# Antibody Fv variants against ribosomal protein bL21

The target is bacterial large ribosomal subunit protein bL21: MYAIIETGGKQYRVSEGDTLYIEKLPAQPDETVEIDRVLALVDGDSVKIGSPLVDGARVVLKVVRHGRGKKIIVFKYKAKKNYRRKQGHRQAFTQVTVEKIEA

Starting Fv, with VH and VL each numbered sequentially: VH: EVKLVESGGDLVKPGGSLKLSCAASGFTFSSYVMSWVRQTPDKRLEWVATIFYSGKVKYYPDSVKGRFTISRDNAKNTLYLQIDSLKSEDTAIYFCARLYRNVIMDYWGQGTSVTVSS VL: DIVMTQSPATLSVTPGDRVSLSCRASQTVIENVHWYQQKSHESPRLLIKFADELESGIPSRFSGSGSGSDFTLSINSVEPEDVGVYYCQNSVNRPYTFGGGTKLEIK

The predicted pose of the binder on its target:
């Protein structure tokens, strides 16, 4: 079984036990977070597609840690001409594991 | 205090089977992801299985997939490892471990010894 | 699979020495590296979480550093009780692979 969830403006395909690196959540490490924006559920032959959300569905995440990913430099080709220095930005993330999918 | 106690290790012949057990106490067993890790005679550590809360979600490395089966009985606070089609390279001390934040092995048992020999 | 390479294989020291143990990952593991100590005839014991977080109850002479693919465990002033084997482990993706270990011994 897997679900499609939306959090932090992004969509993720999740199954129980998955490790994900998602947009930062406002929770502490070892806390659980419920995501109720479930766009789809797929369980073998059973497919539920939300309109826009699947009613009563939620996904429980365990927060492992927060961190910053690889350095991201935007405006590469324009920054050379402008002499404005853009500092590199590392994308903030929350590492989670999927504890369960409830329908 | 957290305790993990493994048992079931033995001397077995190639092609044989064993079932290892890990008795857990001092914490809410059903709330933790659990793993098995083995230590071979050369002292290397190898993760060999992980099982999530309900016992339905399980992970194995390719080296043991198809031969090893992790399971749990949450009512008995017991973790299991079924080892089939034993090979000489399965000779090791087998530890059970509790996972903090689902990824960190914060408590290990004392280990149980498995020897595969003709 | 991510290969964790530890060096040196053996380190012989005198009590009071400052030592550093290296762990290198074959690809980036961000900060998802943990360190364990195994004394003779004992099971492994967690020392350091996520490269630099000291586990509760571990002496402050232990510290960790690194990010990406290069990690270090440091012991500021080695004590005789620190004899054992030290392992690093990745937890960024399964399989959660261990390094081959560094044996620390007293001269």
């Amino acid at each position: 079984m897997y679900a499609i969830i939306e959090t932090g403006g992004k969509q993720y395909r999740v199954s129980e036990g998955d490790t994900l690196y998602i947009e930062k959540l406002p929770a502490q490490p070892d806390e659980t977070v419920e995501i109720d924006r479930v766009l789809a559920l797929v369980d073998g032959d059973s497919v539920k597609i939300g309109s826009p959300l699947v009613d009563g569905a939620r996904v429980v995440l365990k927060v492992v840690r927060h961190g910053r990913g690889k350095k991201i430099i935007v405006f590469k080709y324009k920054a050379k001409k402008n002499y404005r220095r853009k500092q590199g930005h590392r994308q903030a993330f929350t590492q989670v594991t999927v504890e369960k999918i409830e329908a | 205090e957290v305790k993990l106690v493994e048992s079931g290790g033995d001397l077995v012949k190639p092609g044989g089977s064993l079932k290892l057990s890990c008795a857990a106490s001092g914490f809410t067993f059903s709330s933790y992801v659990m793993s098995w890790v083995r230590q071979t005679p050369d002292k290397r550590l190898e993760w060999v299985a992980t099982i999530f809360y309900s016992g339905k979600v399980k992970y194995y490395p390719d080296s043991v997939k198809g031969r090893f089966t992790i399971s749990r009985d949450n009512a008995k606070n017991t973790l299991y490892l079924q080892i089939d089609s034993l090979k000489s390279e399965d000779t090791a001390i087998y530890f059970c471990a509790r996972l903090y934040r689902n990824v960190i092995m914060d408590y290990w048992g004392q280990g149980t010894s498995v020897t595969v020999s003709s | 699979d991510i290969v964790m390479t530890q060096s040196p294989a053996t380190l012989s020291v005198t009590p009071g020495d400052r030592v550093s143990l290296s762990c290198r990952a074959s690809q980036t593991v961000i900060e998802n590296v943990h360190w364990y100590q195994q004394k003779s005839h004992e099971s492994p014991r967690l020392l350091i979480k996520f490269a630099d977080e000291l586990e509760s109850g571990i002496p402050s002479r232990f510290s960790g550093s690194g990010s990406g693919s290069d990690f270090t465990l440091s012991i500021n002033s080695v004590e005789p009780e620190d004899v054992g084997v030290y392992y690093c482990q990745n937890s960024v993706n399964r399989p959660y692979t261990f390094g081959g270990g560094t044996k620390l011994e007293i001269k």

All complexes described here are modeled, and every binding outcome is a prediction drawn from them rather than a measurement.

## 1. VH F52G

Computed binding goes down with VH F52G. The replacement removes an aromatic ring from CDR-H2, but neither design has a reliable pose, so contacts cannot explain the loss. The starting Fv remains the current lead.

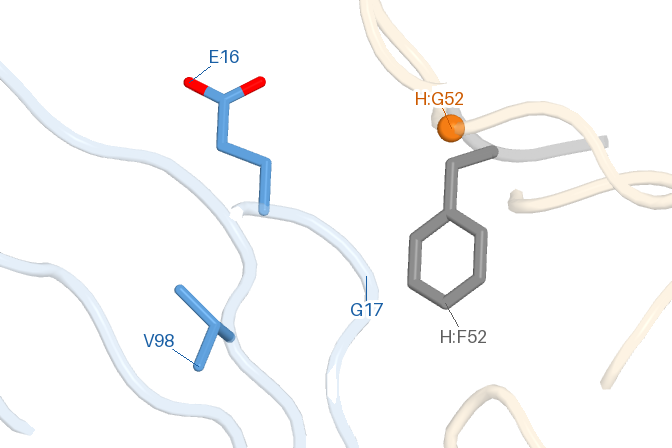
VH F52G with target Glu16, Gly17 and Val98; close-ups show old side chains in gray, new ones in orange and target residues in blue. Only one of the repeated predictions is pictured each time, with dashes for its possible hydrogen bonds; the text follows the consensus of the predictions, so the two can differ.

## 2. VL R94L

VL R94L is expected to reduce affinity. It trades a positive charge in CDR-L3 for a hydrophobic side chain, and the binding mode stays uncertain.

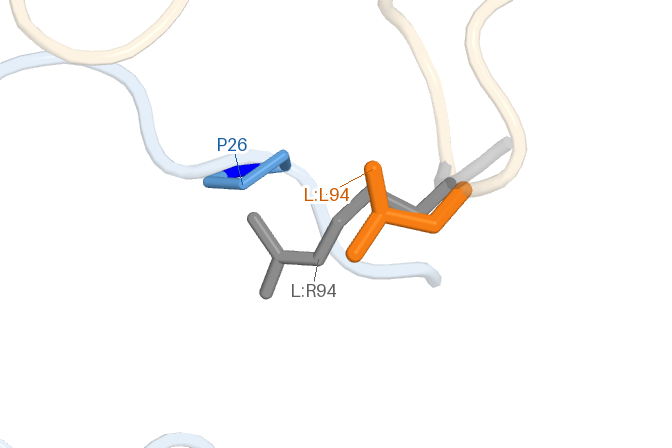
VL R94L with target Pro26, the old binder overlaid on the new pose.

## 3. VH S54Y, VL F50Y

Together, VH S54Y and VL F50Y lower computed binding. CDR-H2 gains a ring and CDR-L2 a hydroxyl, but no dependable contacts can be assigned.

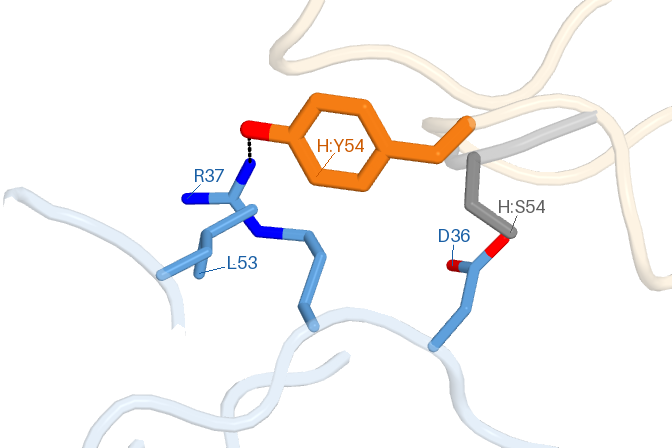
VH S54Y with target Asp36, Arg37 and Leu53, the old binder overlaid.

## 4. VH Y53D, VL N32H

Combining VH Y53D with VL N32H is expected to reduce affinity. An acid enters CDR-H2 and an imidazole enters CDR-L1, with the pose still unresolved.

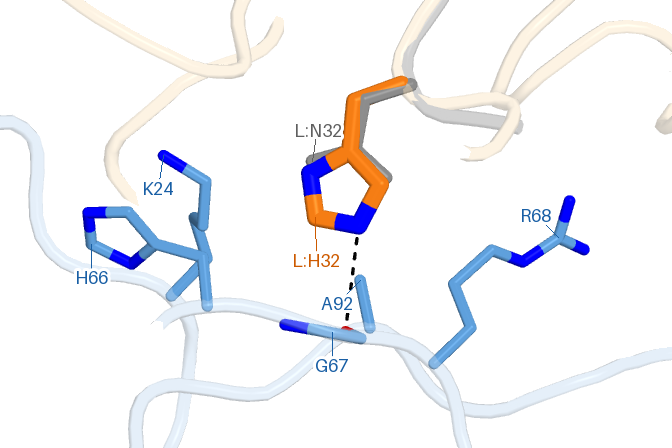
VL N32H with target Lys24, His66 and Arg68, the old binder overlaid.

## 5. VH F52Y, VL F50Y, S91R, R94K

With VH F52Y and VL F50Y, S91R and R94K, computed binding goes down. The variant adds hydroxyls to two rings and positive charge to CDR-L3, but its placement is too uncertain to suggest a cause.

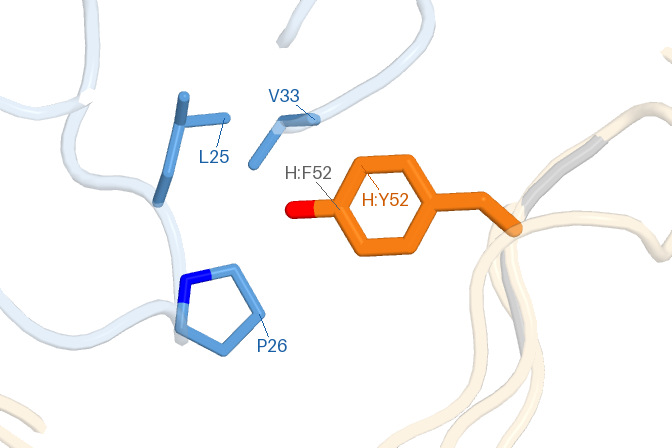
VH F52Y with target Leu25, Pro26 and Val33, the old binder overlaid.

## 6. VH N102L, VL I30V, N32S

VH N102L with VL I30V and N32S is expected to reduce affinity. CDR-H3 loses a polar amide and two CDR-L1 side chains shrink, again without a trustworthy pose.

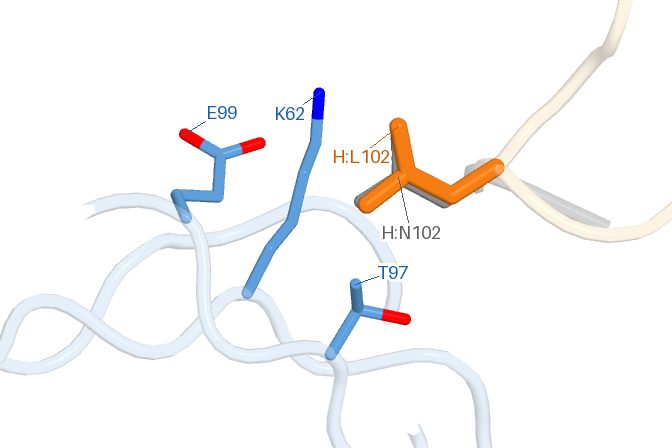
VH N102L with target Lys62, Thr97 and Glu99.

## 7. VH R101K, N102L, VL S91R

Computed binding falls when VH R101K and N102L accompany VL S91R. Lysine preserves the CDR-H3 charge with fewer hydrogen-bond donors, but no reliable complex shows whether that matters.

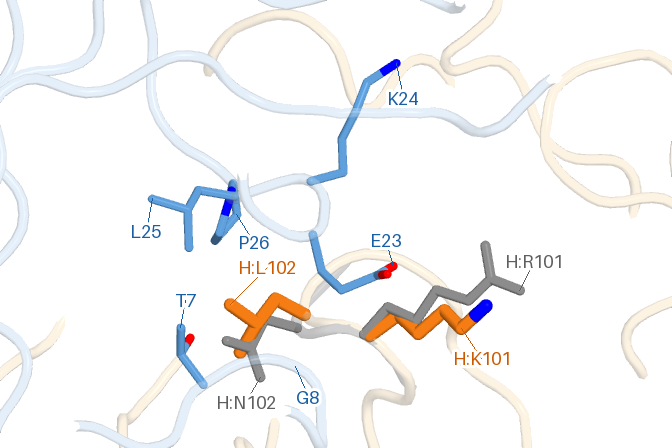
VH R101K and N102L with target Glu23, Lys24 and Leu25, the old binder overlaid.

## 8. VH Y53Q, R101L

The pair VH Y53Q and R101L is expected to reduce affinity. It removes a CDR-H2 ring and a CDR-H3 charge, and the pose remains undefined.

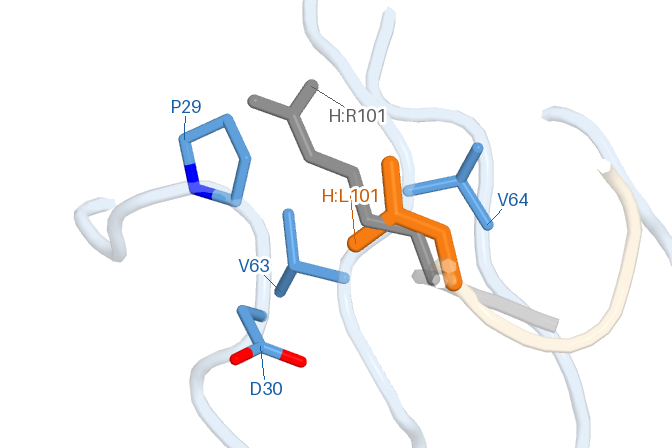
VH R101L with target Pro29, Asp30 and Val64.

## 9. VL N32Q

VL N32Q sends computed binding down. The CDR-L1 amide extends by one methylene, with no dependable contacts to interpret. The current lead is still the starting Fv.

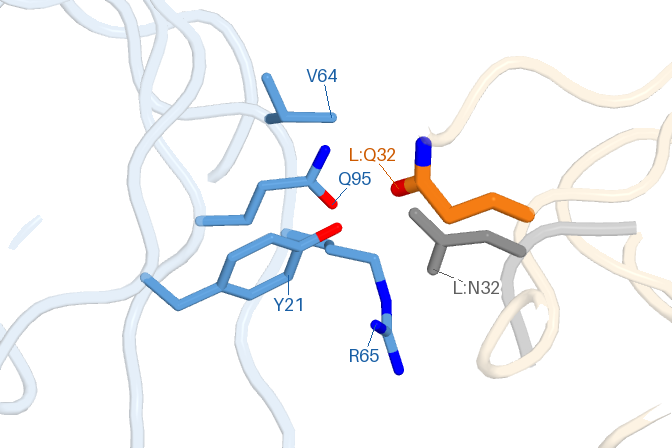
VL N32Q with target Tyr21, Arg65 and Gln95.

## 10. VH Y59K

VH Y59K is expected to enhance affinity, and the variant becomes the current lead. A confident pose now appears, with Lys59 of CDR-H2 resting against target Gly17. That glycine lies between Glu16 and Asp18, so a positive side chain may suit the area, although no salt bridge is seen.

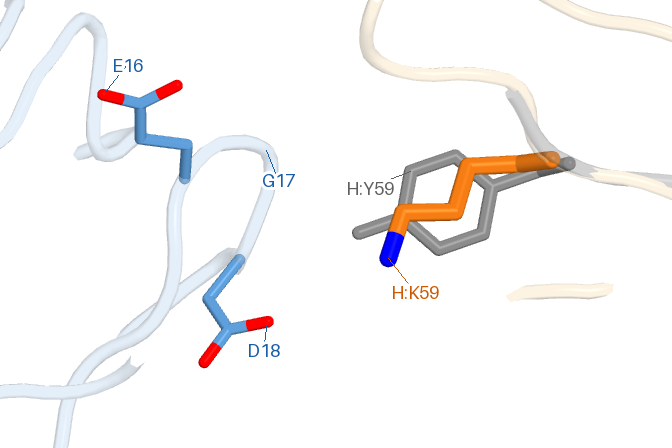
VH Y59K with target Glu16, Gly17 and Asp18.

## 11. VH Y53H

Computed binding goes up with VH Y53H, which is carried forward. In CDR-H2, Tyr53 both packs against and hydrogen-bonds to target Glu99, whereas His53 keeps only the packing. VH Asn102 now bonds to Glu99, and VH Tyr100 meets target Asp30, while VH Lys59 leaves Gly17. The smaller ring may let CDR-H3 settle more favorably.

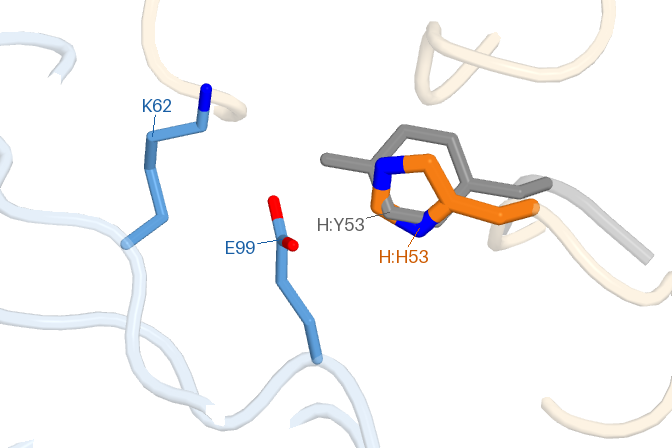
VH Y53H with target Lys62 and Glu99.

## 12. VL N32S, R94Y

VL N32S and R94Y together are expected to enhance affinity, and both enter the current lead. In CDR-L1, Asn32 hydrogen-bonds to target Tyr21, Arg65 and Gln95, while Ser32 only grazes the last two. Position 94 in CDR-L3 brushes target Gly17 with either residue.

The VL Ile30 backbone gains a hydrogen bond to Arg65 and VH Lys59 returns to Gly17, but VL Glu31 loses its salt bridge with Arg65. These mixed changes do not clearly explain the gain.

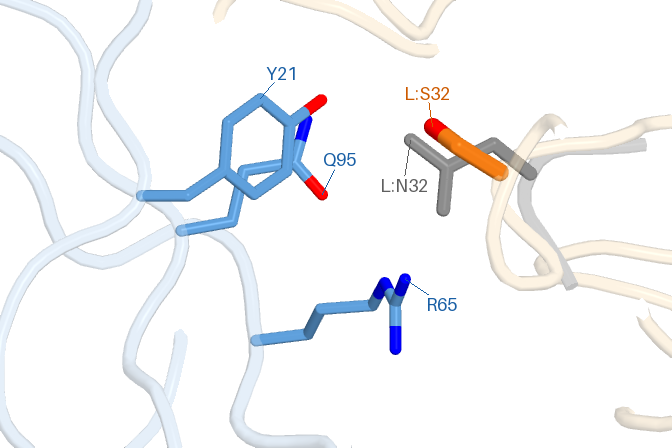
VL N32S with target Tyr21, Arg65 and Gln95.

## 13. VH I104V, VL S91G, V92R

With VH I104V and VL S91G and V92R, computed binding rises, and all three are kept. In CDR-L3, Arg92 retains valine's backbone hydrogen bond to target Tyr21 and adds packing against it, plausibly through its longer side chain. VL position 91 remains marginal, and VH position 104 has no persistent contact before or after.

VL Ser32 gains hydrogen bonds to Tyr21 and Arg65, and VH Lys59 bonds to the target Glu16 backbone, while VH Tyr100 leaves Asp30. A better fit around Tyr21 may underlie the gain, though no replacement is isolated.

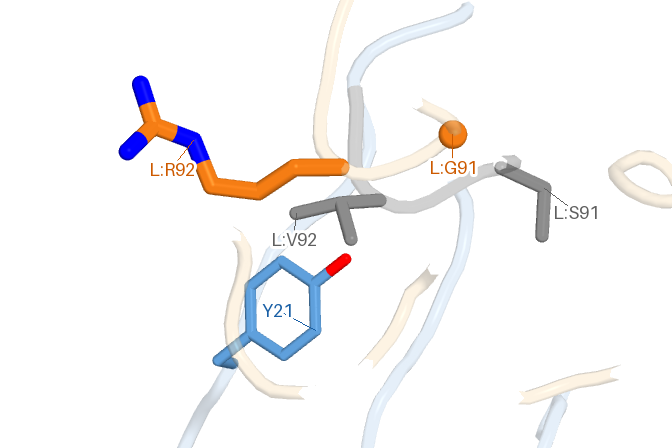
VL V92R and S91G with target Tyr21.

## 14. VH R101P, V103I

VH R101P with V103I is expected to reduce affinity sharply, so the current lead stands. In CDR-H3, Arg101 packs against target Pro29, Asp30 and Val64 and hydrogen-bonds to the Val64 backbone. Proline, which lacks both the reach and the donors, keeps only the Val64 packing. Ile103 meets Val64 as valine does.

VL Ile30 and Ser32 lose their bonds to target Arg65, and VL Arg92 its bond to Tyr21. New contacts from VH Tyr100 to Asp30 and a restored VL Glu31 salt bridge with Arg65 apparently cannot compensate.

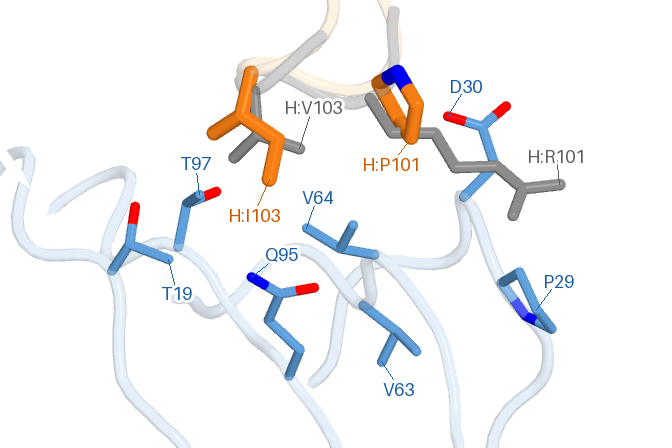
VH R101P and V103I with target Pro29, Asp30 and Val64.

## 15. VH Y100F

VH Y100F leaves computed binding essentially unchanged and is not adopted here. Neither ring makes lasting target contact from this CDR-H3 position, which suggests the hydroxyl is dispensable.

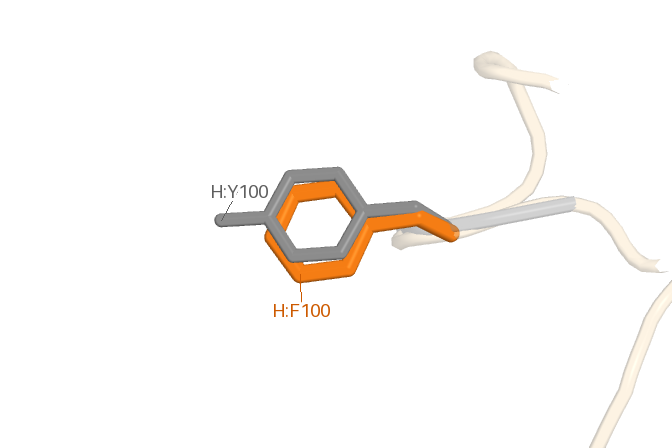
VH Y100F, with no target residue close enough to draw.

## 16. VH F52W, H53K, Y100F, VL N93G

The combination of VH F52W, H53K and Y100F with VL N93G is expected to enhance affinity and becomes the current lead. Phe52 packs only against target Gly17, whereas the larger Trp52 also covers Thr97, Val98 and Glu99. Lys53 replaces histidine's packing on Glu99 with a salt bridge, though it sits near the like charge of target Lys62.

VH position 100 and VL position 93 still lack stable contacts. VH Arg101 gains a salt bridge with target Asp30, while VH Lys59 loses Glu16 and Gly17. Broader packing and charge pairing probably help, but the individual contributions are unresolved.

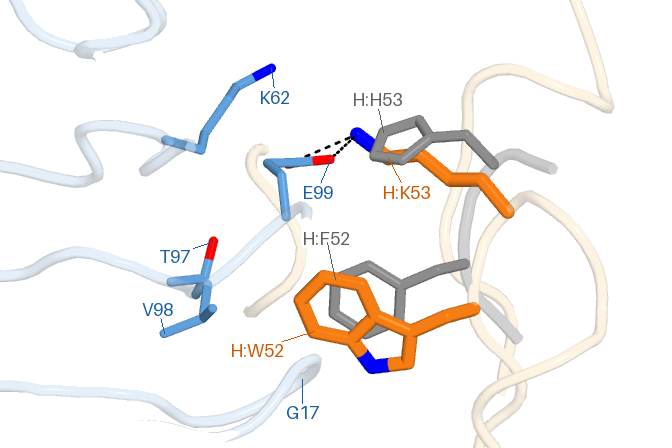
VH F52W and H53K with target Gly17, Lys62, Thr97, Val98 and Glu99.

## 17. VH R101G, N102S, VL I30V

Computed binding goes down steeply with VH R101G and N102S plus VL I30V, and the variant is dropped. Gly101 gives up arginine's packing, Asp30 salt bridge and Val64 backbone bond, only grazing target Val64 and Thr97. Ser102 loses asparagine's hydrogen bonds to Thr97 and Glu99 and its packing on Thr97, perhaps because it is too short.

VL Val30 preserves isoleucine's packing on target Tyr21 and Phe93 and its backbone bond to Arg65, and VH Lys59 regains Gly17. CDR-H3 is therefore the likelier source of the loss.

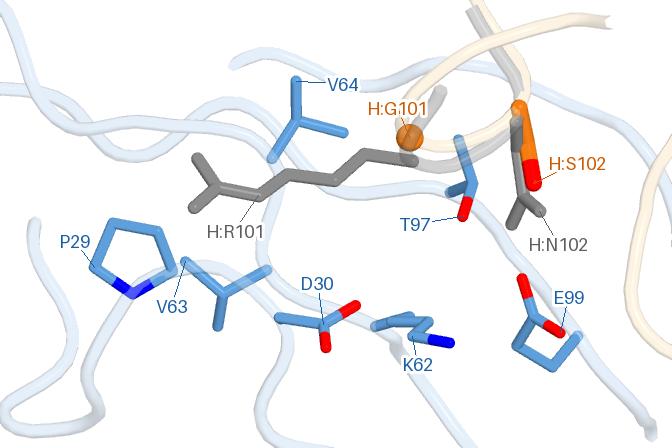
VH R101G and N102S with target Asp30, Val64, Thr97 and Glu99.

## 18. VH R101M, VL I30T, Y94D

VH R101M with VL I30T and Y94D is expected to reduce affinity greatly and is not retained. Met101 keeps the packing on target Pro29, Asp30 and Val64 but loses the salt bridge and hydrogen bond. The more polar Thr30 keeps its backbone bond to target Arg65 but no longer packs on Tyr21 or Phe93. Asp94 loses tyrosine's slight contact with Gly17.

VH Trp52 also leaves Glu99 and VL Arg92 loses its Tyr21 bond, while VH Lys59 gains one to the Gly17 backbone. Losses on both chains probably contribute.

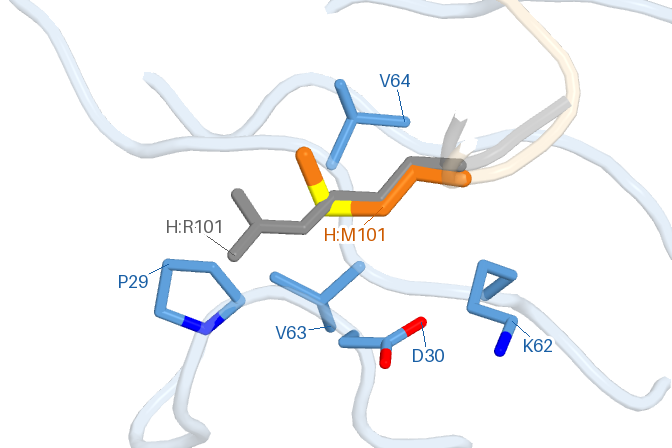
VH R101M with target Pro29, Asp30 and Val64.

## Final design

Variant 16 is the best overall, with a confident modeled interface and far higher predicted affinity than the start. It carries VH F52W, Y53K, Y59K, Y100F and I104V, and VL N32S, S91G, V92R, N93G and R94Y.

Final sequence: VH: EVKLVESGGDLVKPGGSLKLSCAASGFTFSSYVMSWVRQTPDKRLEWVATIWKSGKVKKYPDSVKGRFTISRDNAKNTLYLQIDSLKSEDTAIYFCARLFRNVVMDYWGQGTSVTVSS VL: DIVMTQSPATLSVTPGDRVSLSCRASQTVIESVHWYQQKSHESPRLLIKFADELESGIPSRFSGSGSGSDFTLSINSVEPEDVGVYYCQNGRGYPYTFGGGTKLEIK

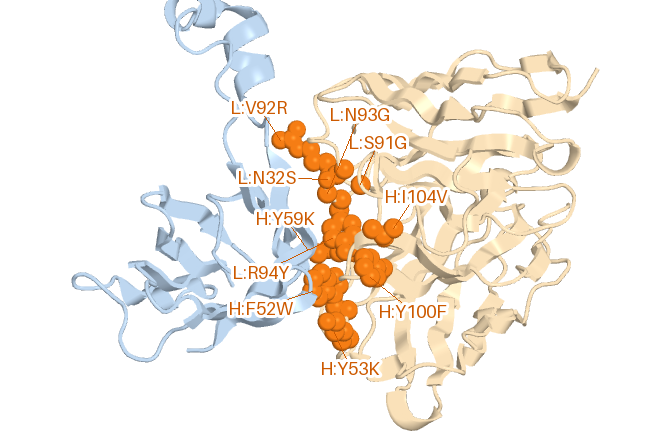
The final complex, with the target in pale blue, the binder in pale orange and side chains that differ from the start as orange spheres.

## What the predictions favor

On VH, the predictions favor arginine at 101, which combines packing with polar bonds to target Asp30 and the Val64 backbone. Around target Thr97 to Glu99, they favor a large aromatic at 52, a positive charge at 53 and asparagine at 102. Val57 and Val103 add packing on Glu16 and Val64, respectively. Lysine at 59 helps on its own, although its contacts are intermittent.

On VL, target Tyr21, Arg65 and Phe93 suit a branched hydrophobic residue at 30, a small hydrogen-bonding one at 32 and a long side chain at 92. Serine at 32 and arginine at 92 are supported only in combinations. Phe50 supplies aromatic packing against Val64 and Arg65.

The predictions argue against replacing VH Arg101, shortening VH Asn102 or removing its amide, and making VL position 30 polar. Every such variant lowers computed binding, though each also carries other replacements.